The target is a protein adenylyltransferase from Methanobacteriaceae: MESITSILNQEKIIFAYLHGSFLKENFRDIDLAIYLEKKLDKKEALHLEFEIESELENAIHFPVDVRILNHSPLSFRYNVFKEGTLLFSKDELTRSDFISLTMVMYHDFNFYRKRYMKEALGLEI

The starting binder is a nanobody, numbered sequentially along its chain: QVQLVESGGGSAQPGGSLRLSCAVSGSTLTPYSMGWFRQAPGKQRELVARIANEDGLTNYADSVKGRFTISRDNGWNTVYLQSNSLKPEDSAVYYCNVKIKDYGDYPSYHYWGQGTQVTVSS

All structures and binding outcomes here are computed predictions, not laboratory measurements.

Probably, tryptophan in place of Lys101 leaves the binder holding the target far less tightly. This CDR3 lysine forms salt bridges with the target's Glu49, Glu53 and Asp65 and a hydrogen bond to the backbone of its Val66. The variant has no reliable pose, plausibly because a bulky, neutral ring cannot satisfy that acidic cluster. The starting design remains the template, the best design so far, on which each trial builds.

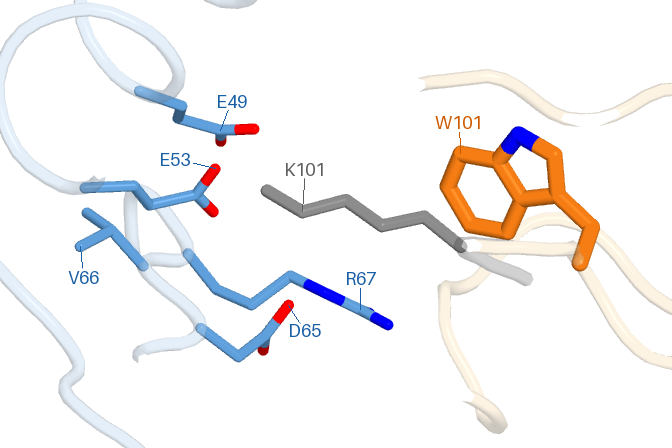
Tryptophan (orange) in place of Lys101 (gray), laid onto the earlier pose, with target Glu49, Glu53 and Asp65 (blue). Each close-up shows one of several predicted models, with close polar atoms joined by dashes; the text counts only contacts that most of the models share.

With glutamine in place of Asn59 and leucine in place of Lys99, the modelled complex seems more tightly bound. In CDR2, position 59 keeps target Ser54 and trades target Phe50 for Asn58. In CDR3, leucine gives up a salt bridge to target Glu53 and a hydrogen bond to the backbone of target Val64, while the binder's Glu46 and Leu47 gain contacts with target His61. Neither edit can be credited alone, and both enter the template.

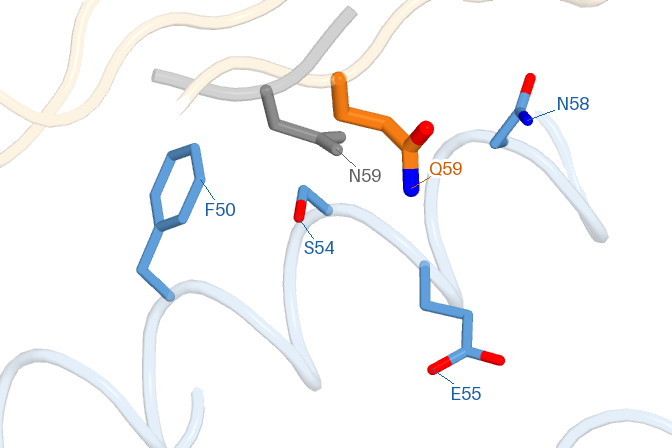
Glutamine in place of Asn59, with target Phe50, Ser54 and Asn58.

For phenylalanine in place of Ala52, the predicted verdict is detrimental. This CDR2 alanine rests against target Phe50, and the larger ring also reaches target Leu46 and His47. More contact need not mean a better fit, and the ring may crowd a space suited to a small residue. Alanine stays.

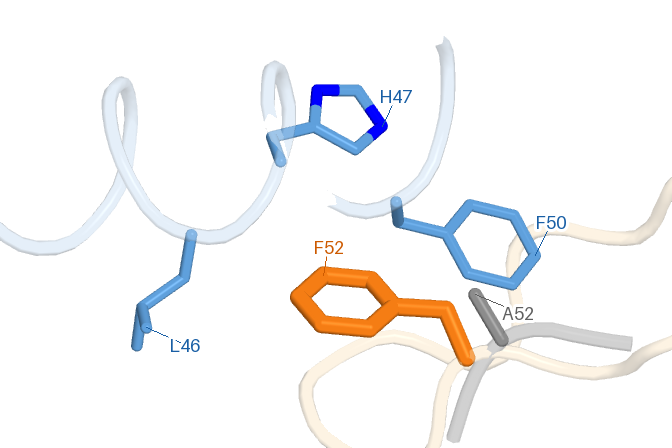
Phenylalanine in place of Ala52, with target Leu46, His47 and Phe50.

Think of glutamate in place of Asp105 and tyrosine in place of Ser108, both in CDR3, as a large downgrade to predicted binding. Glu105 gains a hydrogen bond to target Ser75, and Tyr108 presses on target Asp65 and Arg67, which serine only grazes. However, the binder's Leu47, Tyr103 and His110 each lose a contact, so the larger residues may unsettle the wider interface. Both edits are dropped.

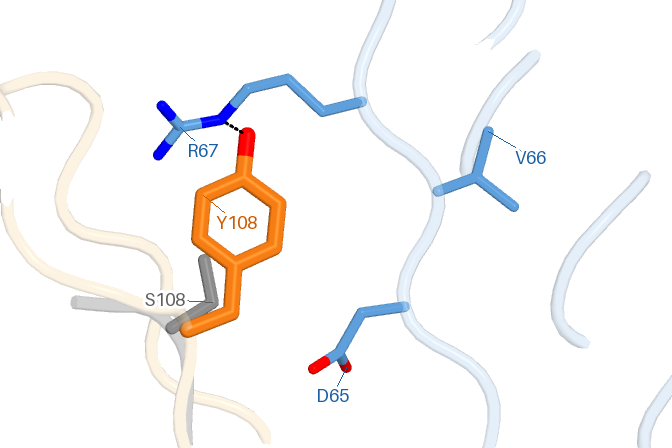
Tyrosine in place of Ser108, with target Asp65, Val66 and Arg67.

In silico, with glutamate in place of Asp102 and leucine in place of Gly104, affinity falls far below the template's. Neither CDR3 position engages the target much before or after, yet binder Tyr103 loses target Arg67 and binder His110 loses its packing against target Val64. A change in loop shape could be responsible, since glycine allows bends that leucine resists. Neither edit is kept.

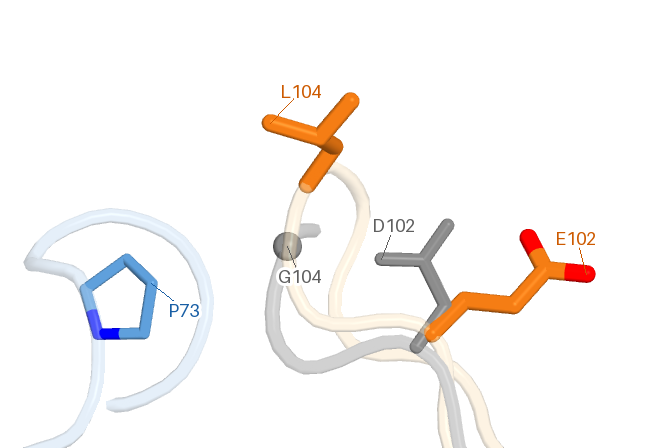
Glutamate in place of Asp102 and leucine in place of Gly104, with target Pro73.

Consider aspartate in place of Pro107, which is predicted to improve binding. The proline has no lasting target contact, whereas Asp107 makes a backbone hydrogen bond with target Arg67, and binder Asp102 gains one too. Because these bonds involve the backbone, the benefit may owe more to freeing CDR3 from proline's rigid ring than to adding charge. Asp107 joins the template.

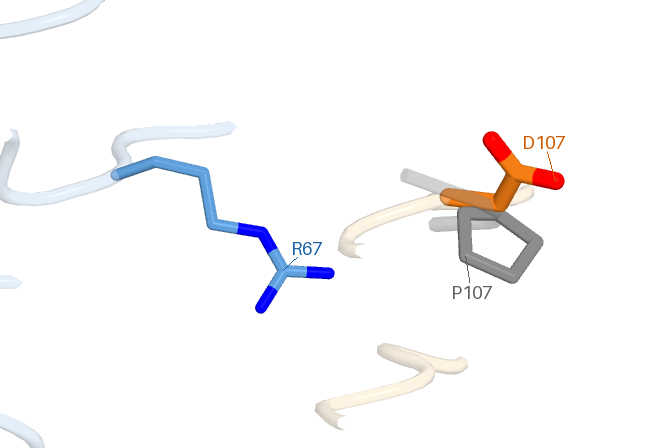
Aspartate in place of Pro107, with target Arg67.

Glutamate in place of Asp102 with alanine in place of Tyr106 probably leaves the modelled binder far less tightly attached. Position 102 keeps its backbone bond to target Arg67. The CDR3 tyrosine lies across target Arg67, Ser72, Pro73 and Phe76, of which alanine reaches only Phe76. That lost packing is a likely cause, though the glutamate may contribute. The template is unchanged.

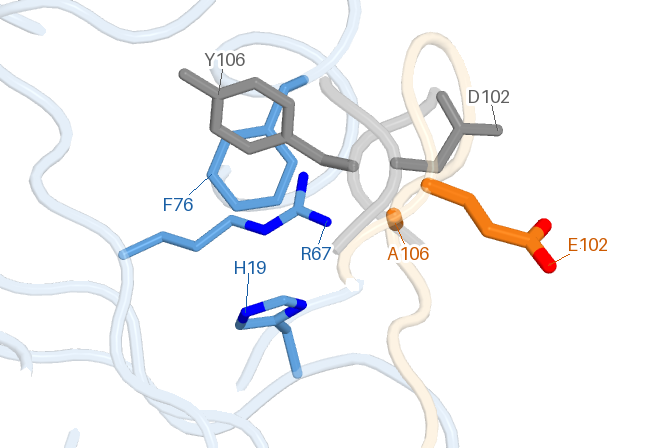
Alanine in place of Tyr106 and glutamate in place of Asp102, the old binder laid onto the new pose, with target His19, Arg67 and Phe76.

With serine in place of Ala52, the predicted complex seems about as tightly bound. Serine sits against target Phe50 as alanine does, although binder Asp55 loses its hydrogen bond to target His47. This fits the idea that small size matters at position 52. The template keeps alanine.

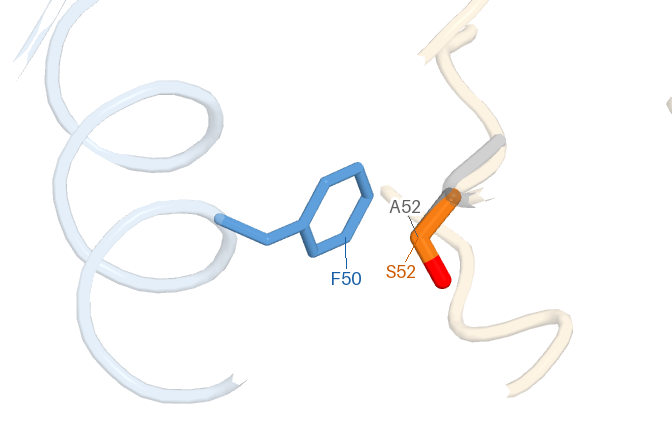
Serine in place of Ala52, with target Phe50.

For glycine in place of Asp55, the computed verdict is inconsequential. CDR2 loses its hydrogen bond to target His47, while binder Glu54 comes to rest on target Lys43. The bond may be worth little, or the new contact may offset it. Asp55 stays.

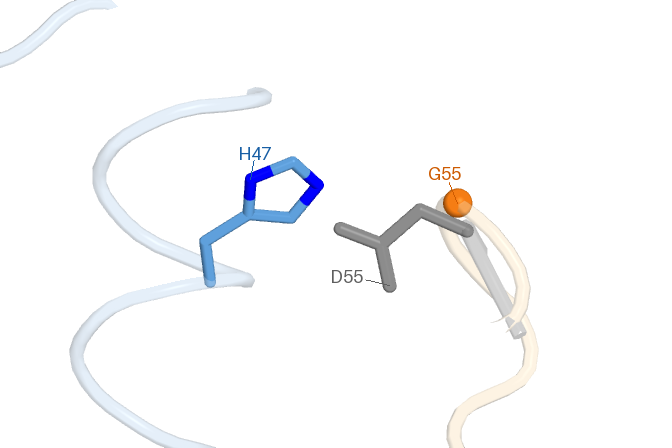
Glycine in place of Asp55, with target His47.

Think of methionine in place of Leu57 and threonine in place of Tyr103 as a downgrade to expected binding. In CDR2, methionine preserves the packing against target His47 and Phe50. In CDR3, tyrosine leans on target Leu46 and hydrogen-bonds to target Glu49, while the shorter threonine holds neither. That loss seems the likelier cause, though it is not tested alone. Both edits are discarded.

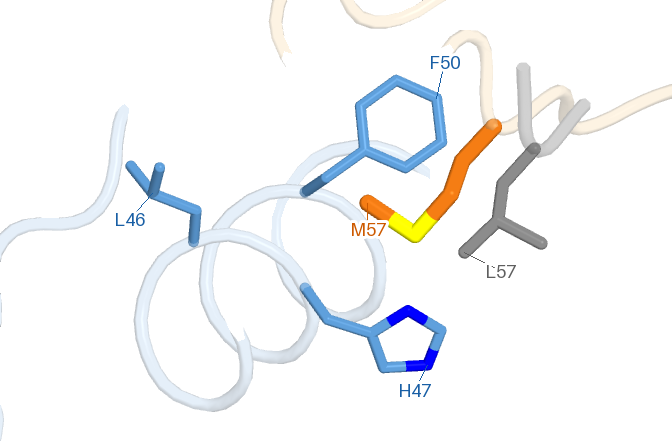
Methionine in place of Leu57, with target Leu46, His47 and Phe50.

In silico, with histidine in place of Leu99 and tyrosine in place of Asp107, affinity declines relative to the template. Histidine adds a hydrogen bond to target Asp65, and position 107 keeps its backbone bond to target Arg67. Among other shifts, the binder's framework residues Phe37 and Leu47 lose contacts with target Phe62 and His61 respectively, which may outweigh the gains. Neither edit carries forward.

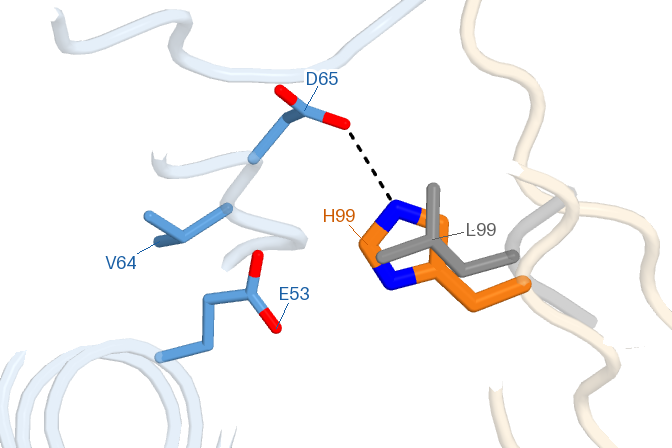
Histidine in place of Leu99, with target Glu53, Val64 and Asp65.

Consider leucine in place of Tyr32 and methionine in place of Lys101, which together greatly worsen predicted binding. In the template, the CDR1 tyrosine lies against target Leu46 and Phe50 and hydrogen-bonds to their backbone. The variant cannot be placed with confidence. Methionine has roughly lysine's shape without its charge, again suggesting that the acidic cluster needs a positive partner, though losing the tyrosine may also matter. The template stands.

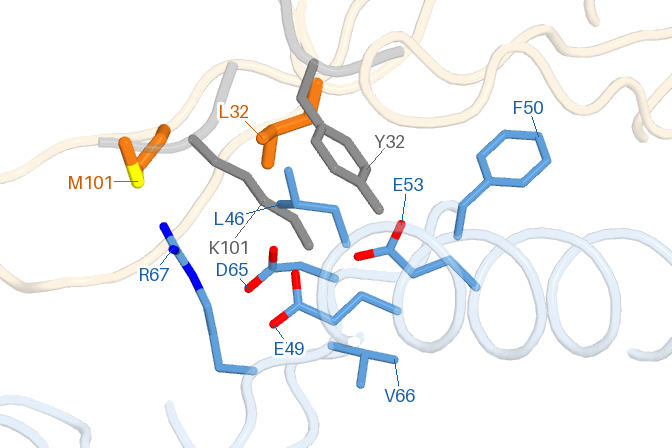
Methionine in place of Lys101 and leucine in place of Tyr32, laid onto the earlier pose, with target Glu49, Phe50, Glu53 and Asp65.

Probably, threonine in place of Asp107 and phenylalanine in place of His110 leave the modelled binder gripping more tightly. Threonine retains the backbone bond to target Arg67. Further along CDR3, phenylalanine gives up histidine's hydrogen bond to the backbone of target Val64 but extends its packing from target Asp29 and Pro63 to Val64 and Asp65. Binder Phe37 also gains target Pro63. Broader packing may explain the gain, but the edits are only tested together. Both enter the template.

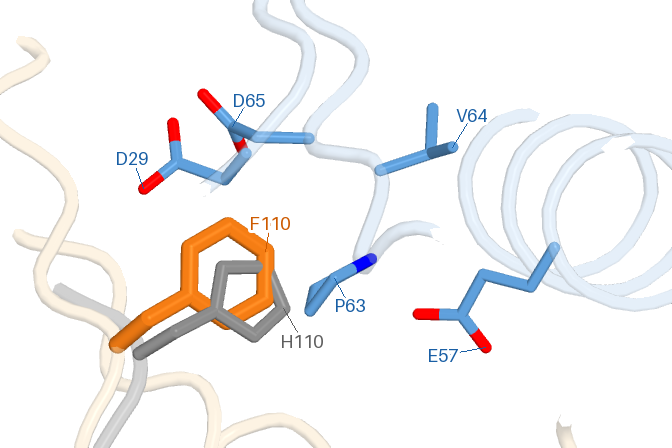
Phenylalanine in place of His110, with target Asp29, Pro63, Val64 and Asp65.

With lysine in place of Tyr32 and leucine in place of Tyr106, the computed complex seems far more loosely bound. Lys32 forms salt bridges with target Glu49 and Glu53 but abandons target Leu46 and Phe50. Leu106, like alanine earlier, keeps only target Phe76. The new charge pairs apparently cannot make up for the missing rings, and both tyrosines stay.

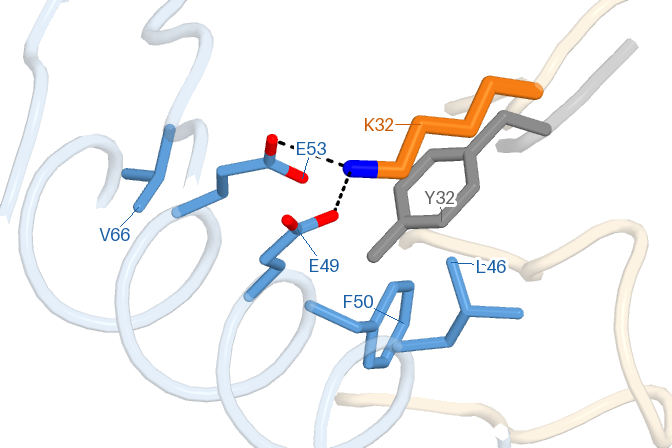
Lysine in place of Tyr32, with target Leu46, Glu49, Phe50 and Glu53.

For alanine in place of Thr58, the predicted verdict is neutral. Either residue at this CDR2 position only brushes target Phe50, so there is presumably little to lose. The template keeps threonine.

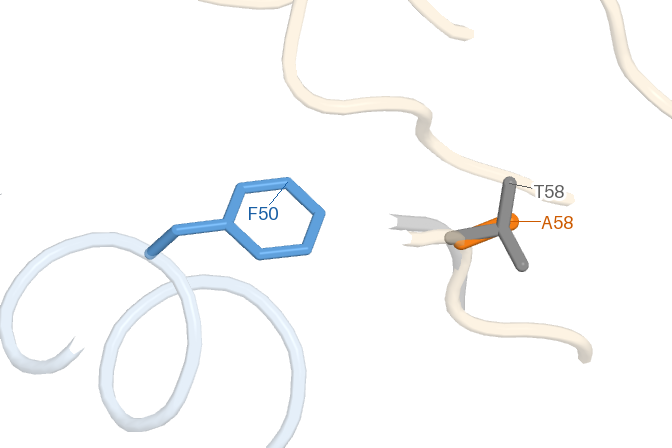
Alanine in place of Thr58, with target Phe50.

Think of histidine in place of Arg50 and tyrosine in place of Thr58 as a severe downgrade to predicted binding. The CDR2 arginine lies against target Phe50 and forms a salt bridge with target Glu57, and the variant finds no dependable pose. Histidine, shorter and mostly uncharged, probably cannot sustain that bridge, although added bulk at position 58 may also interfere. Neither edit is adopted.

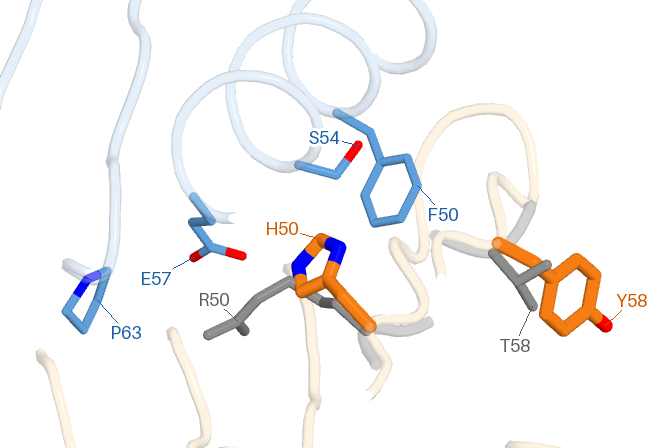
Histidine in place of Arg50 and tyrosine in place of Thr58, laid onto the earlier pose, with target Phe50, Ser54 and Glu57.

The best design overall carries Gln59, Leu99, Thr107 and Phe110, has a confidently modelled interface, and is predicted to bind far better than the start: QVQLVESGGGSAQPGGSLRLSCAVSGSTLTPYSMGWFRQAPGKQRELVARIANEDGLTQYADSVKGRFTISRDNGWNTVYLQSNSLKPEDSAVYYCNVLIKDYGDYTSYFYWGQGTQVTVSS

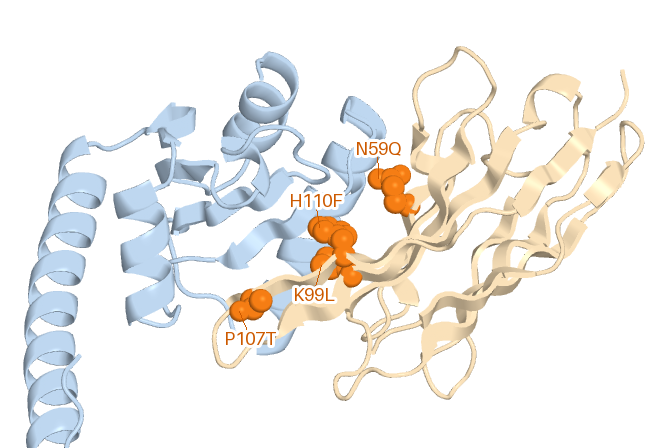
The final complex, with the target pale blue, the binder pale orange and side chains that differ from the start as orange spheres.

The predictions favor a binder that meets this target's acidic residues with long, positive side chains: Lys101 for target Glu49, Glu53 and Asp65, and Arg50 for target Glu57. Around these they favor aromatic rings: Tyr32 on target Leu46 and Phe50, Tyr103 on target Leu46 and Glu49, Tyr106 across target Arg67, Ser72, Pro73 and Phe76, and Phe110 along target Pro63 to Asp65. Much of this evidence comes from paired edits, so individual roles are inferred.

They also favor a small residue at binder position 52, a residue other than proline at 107 that allows a backbone bond with target Arg67, and intact framework contacts around target His61 and Phe62. Binder positions 55 and 58 tolerate smaller residues. The changes to avoid are neutralizing Lys101 or Arg50, shrinking the interface tyrosines, and adding bulk that wins a local contact at the cost of others.